# Mutating a minibinder against a Fis family transcriptional regulator

The target was a Fis family transcriptional regulator from Cyanophyceae.

Target sequence: MDPITTAIVAAVANLSKDVIKDSYNALKTALKKKFSTQSDLINAVDGLEKKPDSSGRQATLQEEVEIAKVNDDPELVQLAQDLLDKLKEQPGGQQVINQTISNVKYAATSGTGTASISSITEHQSSKDNKDD

Starting binder: DRNRTLARYLARLARYARYYARAVRRDRYSERADRYAYQFSYYYDRMQNFLRRYARNSGGARRAYRIFRRYLREFNRLRQ

Predicted complex (target, then binder):
Amino acid sequence: MDPITTAIVAAVANLSKDVIKDSYNALKTALKKKFSTQSDLINAVDGLEKKPDSSGRQATLQEEVEIAKVNDDPELVQLAQDLLDKLKEQPGGQQVINQTISNVKYAATSGTGTASISSITEHQSSKDNKDD
Amino acid sequence: DRNRTLARYLARLARYARYYARAVRRDRYSERADRYAYQFSYYYDRMQNFLRRYARNSGGARRAYRIFRRYLREFNRLRQ
Repeated sequence: MDPITTAIVAAVANLSKDVIKDSYNALKTALKKKFSTQSDLINAVDGLEKKPDSSGRQATLQEEVEIAKVNDDPELVQLAQDLLDKLKEQPGGQQVINQTISNVKYAATSGTGTASISSITEHQSSKDNKDD
Repeated sequence: DRNRTLARYLARLARYARYYARAVRRDRYSERADRYAYQFSYYYDRMQNFLRRYARNSGGARRAYRIFRRYLREFNRLRQ
């Protein structure tokens, strides 16, 4: 699992600690210099901050980090490593990182659905006549 | 390209609708089902936001919107 996803997910649960918060904000600022605030990546970061322990939000961030190829940017990778180093210095920090890696690996599920869900052929009865 | 962006959102919606359906068949209350439900809802909201800002009057947007509503209806049916 990449260091950027790991660092962000582990850090957002620990933002009450100033050293973690400052290092996290440095990484987030660097991300915002490279990606629009309207991008799916920045939106995924913002969503995770609202519920740091949500496995769906963690998985969404991992997907967006991969799509945006954030690991190809050495500045962002270095900032993520710096944040991981500061997390390891905290009491129990290595255990937090290990738990983060375990929690996020569900996003790597290669489950191809059995695909019998028809994407549908639905015919809503007469009740559904609005488009949004 | 806006059409390429819409196609990516629709592919994500189709993917997570299928994954959710598979997870629900095994265990509706599993963490995996909850995760895929969230991922579907995330790309649903992102596509809706994109359509509002960039594509609301194009034919491609209207077609994308009809396909997306089909996925939403099936997703909601499975959640019941």

All structures and effects on binding described here were predicted by a model, and none was measured in a laboratory.

## Y16M+Y36G

Y16M+Y36G was predicted to bind far worse than the starting design. Binder Tyr16, on helix 1, had hydrogen-bonded to target Glu63, which methionine cannot mimic. Tyr36 had no stable contact, but glycine may have weakened helix 2. The mutant could not be placed reliably, leaving both explanations open.

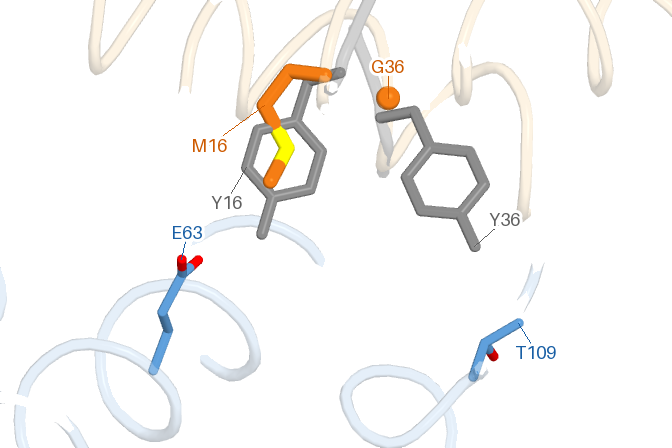
Y16M+Y36G overlaid on the earlier pose, with old side chains gray, new ones orange, and target Glu63 and Thr109 blue. Throughout, dashed lines are the polar contacts of just the one model drawn; a bond that most other predictions lack is treated as absent in the text.

## Y38L+R73N

Y38L+R73N was expected to reduce affinity sharply, and its binding mode was uncertain. Binder Tyr38 had rested against target Gly56 and Arg57, while Arg73 had no lasting partner. Losing a flat ring, well suited to covering the exposed backbone at a glycine, was the likelier cause.

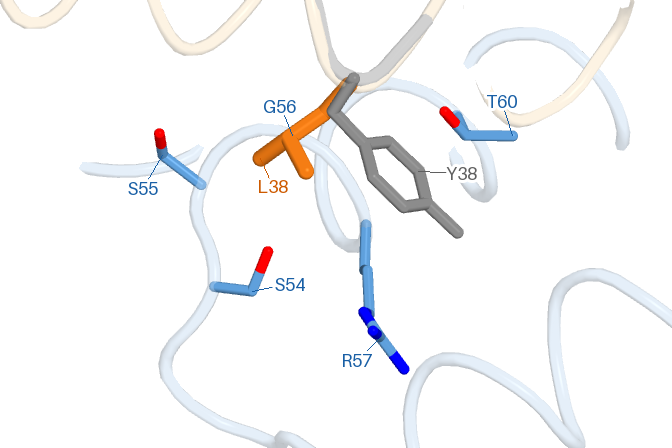
Y38L overlaid on the earlier pose, near target Gly56 and Arg57.

## Y42S+R73Q

Y42S+R73Q was predicted to be strongly deleterious. Binder Tyr42 had packed against target Ala44 and Thr60 and hydrogen-bonded to the backbone of Asp40 and Ala44. Serine was probably too small to fill that space, although no dependable complex emerged to confirm it.

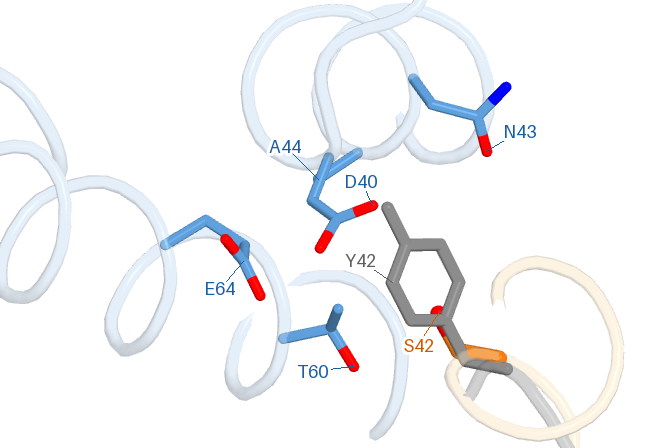
Y42S overlaid on the earlier pose, near target Asp40, Ala44 and Thr60.

## R35T+Q39M

R35T+Q39M was predicted to bind far better and became the current lead. On helix 2, Arg35 had leaned on target Ser55 and Gly56; Thr35 stayed against Gly56 and hydrogen-bonded to Ser55. Binder Gln39 had only grazed the target, whereas Met39 packed against Ala59, a natural partner for a nonpolar chain.

The binder also shifted, gaining contacts that included a hydrogen bond from Tyr42 to target Asn43, while losing that from Tyr43 to target Glu63. Neither mutation could be credited alone.

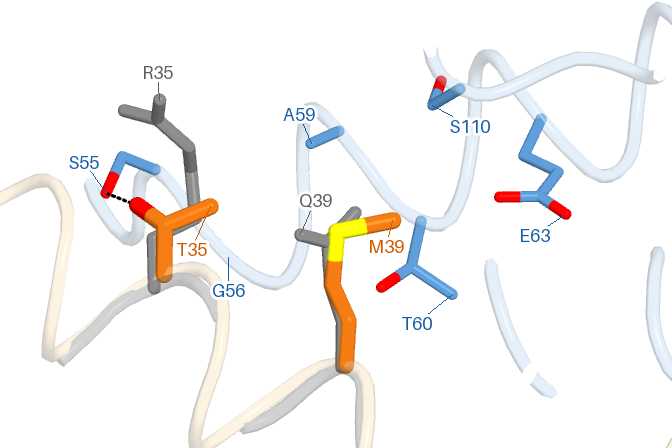
R35T+Q39M near target Ser55, Gly56 and Ala59, with the old binder overlaid on the new pose.

## E31Q+R32Q+Y42L

Compared with the current lead, E31Q+R32Q+Y42L was predicted to bind much worse and gave no trustworthy pose. Binder Glu31 and Arg32 had hydrogen-bonded to target Ser55 and Tyr106, respectively. Their charges were removed along with the Tyr42 ring, which leucine may have replaced poorly against target Ala44 and Thr60.

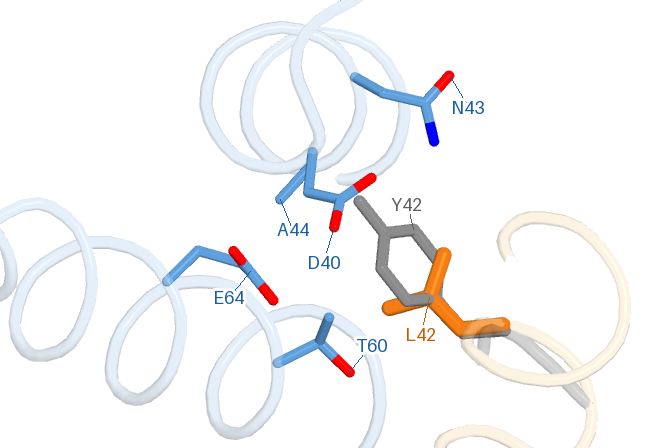
Y42L overlaid on the earlier pose, near target Asn43, Ala44 and Thr60.

## Y16R+Y19F

Y16R+Y19F was expected to reduce affinity. Binder Arg16 replaced tyrosine's hydrogen bond to target Glu63 with a salt bridge, and Phe19 reached target Ser110, where the current lead's Tyr19 had no steady partner. These apparently favorable contacts did not explain the decline: a new salt bridge is no guarantee of improvement.

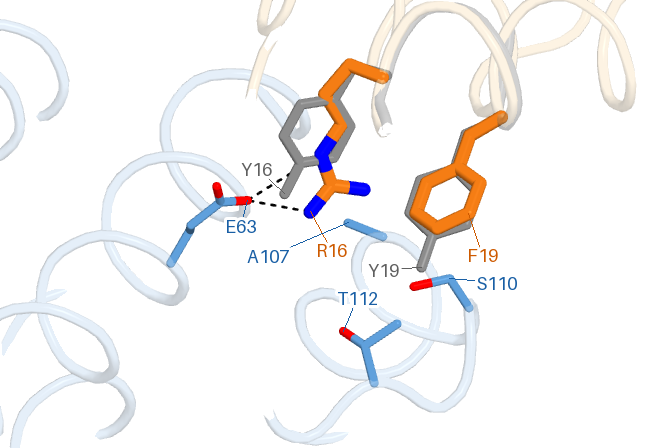
Y16R+Y19F near target Glu63 and Ser110, with the old binder overlaid on the new pose.

## R2I+Y54S+F68S

R2I+Y54S+F68S was expected to enhance affinity and was carried into the current lead. These positions, spread over the binder's three helices, made no persistent target contact before or after. The pose moved and binder Tyr42 lost its hydrogen bond to target Asn43, so the contacts left the gain unexplained.

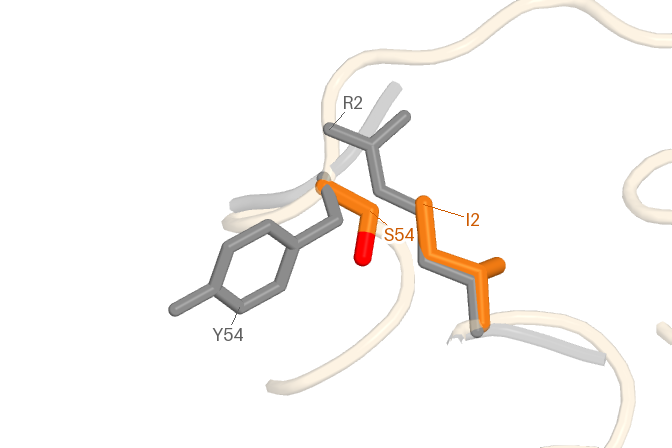
R2I+Y54S with the old binder overlaid on the new pose and no target residue close enough to draw.

## D27N+R32P+T35I

D27N+R32P+T35I was predicted to be roughly neutral and was not retained. Binder Ile35 extended threonine's packing against target Gly56 to Ser55 and Ala107. Pro32 met target Ser110 where Arg32 had by now no stable contact, and loop residue 27 stayed uninvolved. However, the binder shifted and Arg12 lost its salt bridge to target Glu63, possibly cancelling the added packing.

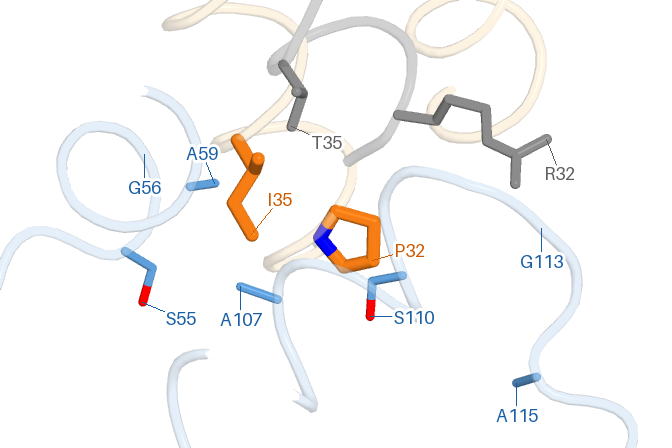
R32P+T35I near target Ser55, Gly56, Ala107 and Ser110.

## R32A+Y42F

R32A+Y42F was predicted to be beneficial, and this mutant became the current lead. Binder position 32 had no stable contact in either form. Phe42 gave up tyrosine's hydrogen bonds to the target backbone but still packed against Asn43, Ala44 and Thr60, and now Asp40 too. Together with the serine and leucine mutants, this suggested that the ring mattered more than the hydroxyl, though R32A may have contributed.

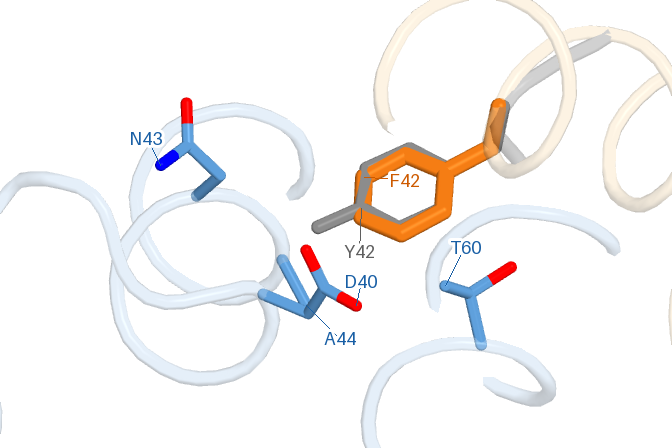
Y42F near target Asp40, Asn43, Ala44 and Thr60, with the old binder overlaid on the new pose.

## L10M+R12N+E31L

L10M+R12N+E31L was predicted to bind far worse, with no reliable placement. Binder Arg12 had formed salt bridges with target Asp40, Glu63 and Glu64, which short, neutral asparagine cannot do. That was a plausible cause, although Glu31, which touched target Ser55, and the noncontacting Leu10 changed as well.

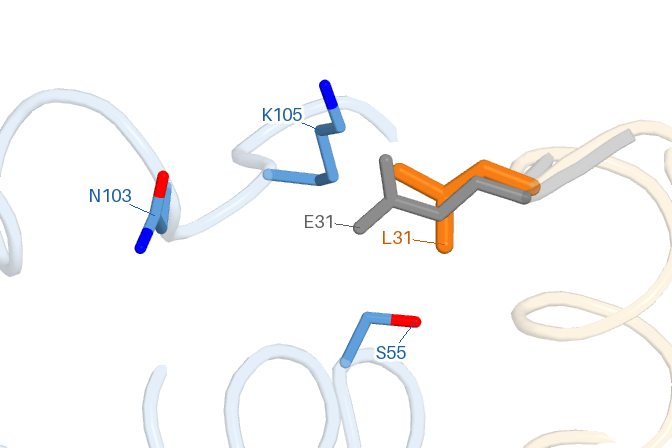
E31L overlaid on the earlier pose, near target Ser55, Asn103 and Lys105.

## T5V+E31R+Y43R

T5V+E31R+Y43R was predicted to be deleterious. Binder position 5 remained out of contact, and Arg31 touched target Ser55 as glutamate had. Tyr43 had packed against target Glu63 and Glu64 and hydrogen-bonded to the latter; Arg43 instead formed salt bridges with both and with Asp40. These may not have repaid the lost ring packing, or the hydrogen bond from binder Arg53 to target Gln38 that vanished as the pose moved.

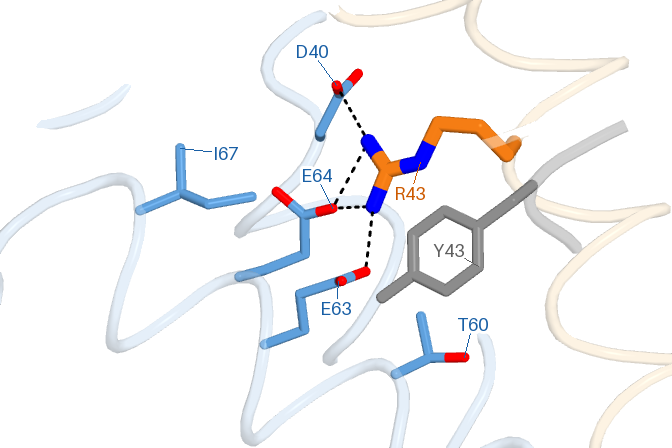
Y43R near target Asp40, Glu63 and Glu64.

## M39Y+Y43K

M39Y+Y43K was expected to reduce affinity greatly and yielded no convincing complex. Tyrosine may have been too bulky where binder Met39 met target Ala59. Lys43 offered a complementary charge to target Glu63 and Glu64 but, like arginine, lacked the ring that had lain against them.

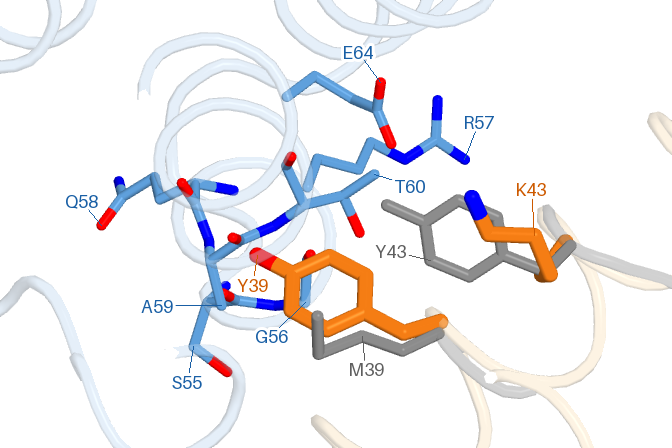
M39Y+Y43K overlaid on the earlier pose, near target Ala59, Thr60 and Glu64.

## L10Y+M39T

L10Y+M39T was predicted to bind much worse. Binder Thr39 exchanged methionine's packing against target Ala59 for a hydrogen bond to Thr60, and binder Tyr16 stopped packing against target Glu63. The nonpolar contact may have been worth more, although Tyr10, which like leucine had no steady target contact, could have disturbed the binder's fold.

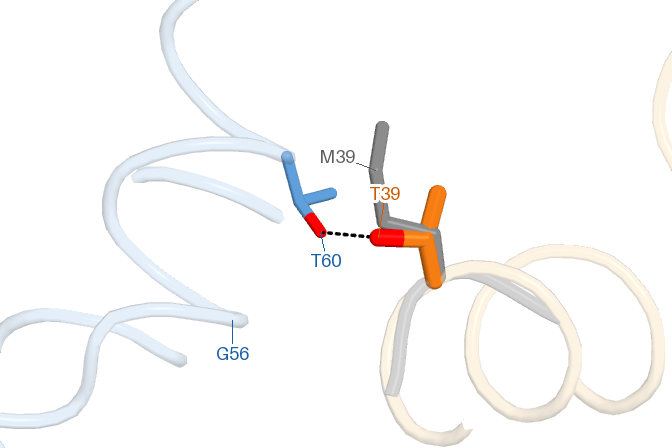
M39T near target Gly56 and Thr60, with the old binder overlaid on the new pose.

## Y36P+Y38Q+Y43W

For Y36P+Y38Q+Y43W, the predicted effect was strongly deleterious and the pose unresolved. Binder Gln38 lacked the ring that had covered target Gly56 and Arg57, and Trp43 may have fitted poorly against target Glu63 and Glu64. Proline at the noncontacting position 36 also risked kinking helix 2.

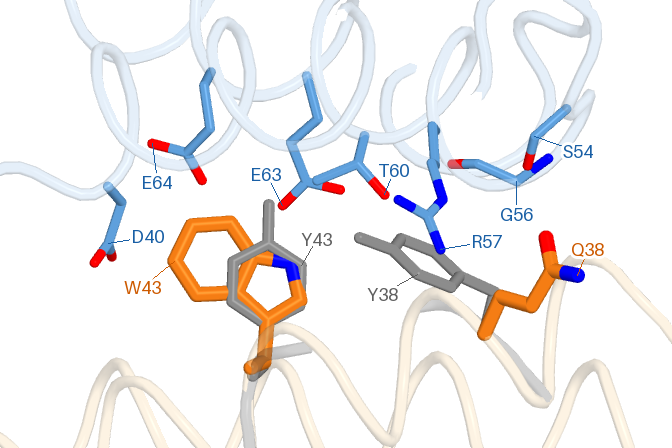
Y38Q+Y43W overlaid on the earlier pose, near target Gly56, Arg57, Glu63 and Glu64.

## R46Q+R53Y

R46Q+R53Y was expected to reduce affinity substantially. Binder Arg46 had made a salt bridge to target Asp40 and hydrogen bonds to Asn43 and the Gln38 backbone; Gln46 kept only the packing against Asp40 and Asn43. Binder Tyr53 lost arginine's hydrogen bond and packing with target Gln38. Dismantling this polar network probably drove the decline.

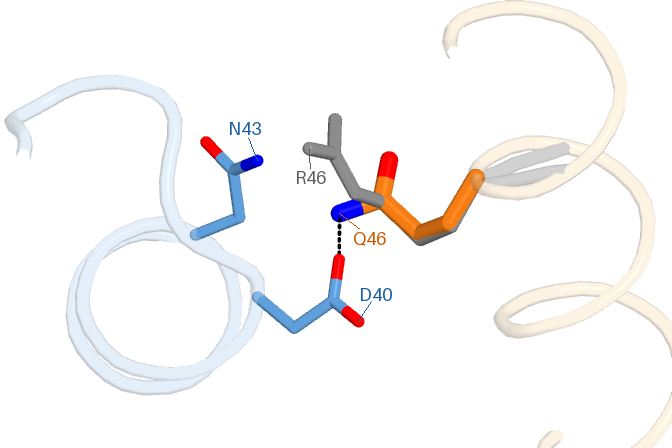
R46Q near target Asp40 and Asn43, with the old binder overlaid on the new pose.

## E31V+R46M

E31V+R46M was predicted to bind worse. Binder Met46 still lay against target Asp40 and Asn43 without arginine's salt bridge or hydrogen bonds, again suggesting that packing alone was insufficient. The pose also moved: binder residue 31 traded target Ser55 for Tyr106, and binder Tyr16 lost its hold on target Glu63.

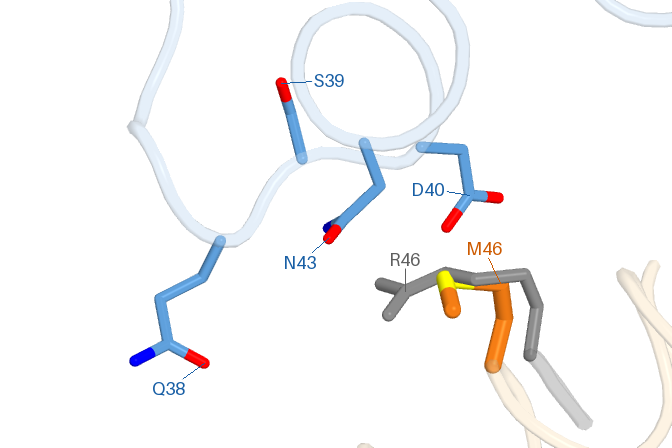
R46M near target Gln38, Asp40 and Asn43.

## What this target wants from a binder

The best design overall was the R32A+Y42F mutant, carrying R2I+R32A+R35T+Q39M+Y42F+Y54S+F68S in total. It was predicted to bind far better than the start, with a confidently modelled interface.

Final binder: DINRTLARYLARLARYARYYARAVRRDRYSEAADTYAYMFSFYYDRMQNFLRRSARNSGGARRAYRISRRYLREFNRLRQ

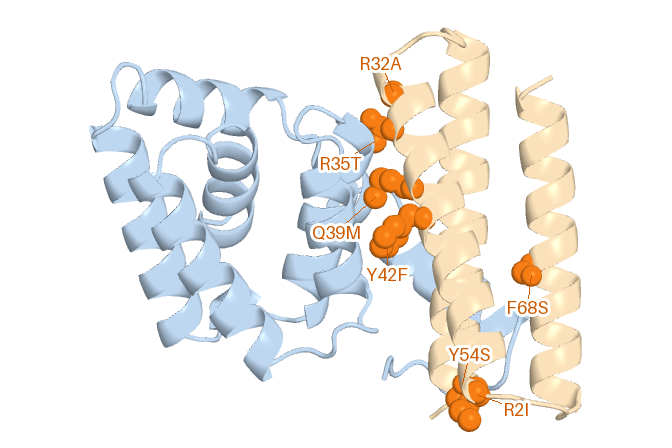
The final complex, with the target pale blue, the binder pale orange and side chains that differ from the start as orange spheres.

The predictions favored positive charges and hydrogen-bond donors facing the target's acidic Asp40, Glu63 and Glu64. Binder helix 1 supplied Arg12 and Tyr16, plus Tyr9 and Arg15, which were never varied. On helix 2, Arg46 and Arg53 extended this network to target Asn43 and Gln38.

Along the rest of that helix, the favored side chains were a tyrosine at 38 over target Gly56 and Arg57, a flexible, nonpolar methionine at 39 against Ala59, an aromatic ring at 42 against Ala44 and Thr60, and a tyrosine at 43 against Glu63 and Glu64. Binder Glu31 and Thr35 met target Ser55, and isoleucine appeared tolerable at 35.

The predictions disfavored mutants that removed the binder's rings at 16, 38, 42 or 43, even for a complementary charge, or that neutralized Arg12 or Arg46. Tyrosine or threonine at 39, tryptophan at 43 and helix breakers at 36 also appeared only in poorer mutants. Because every mutant combined mutations, each of these preferences remained an inference.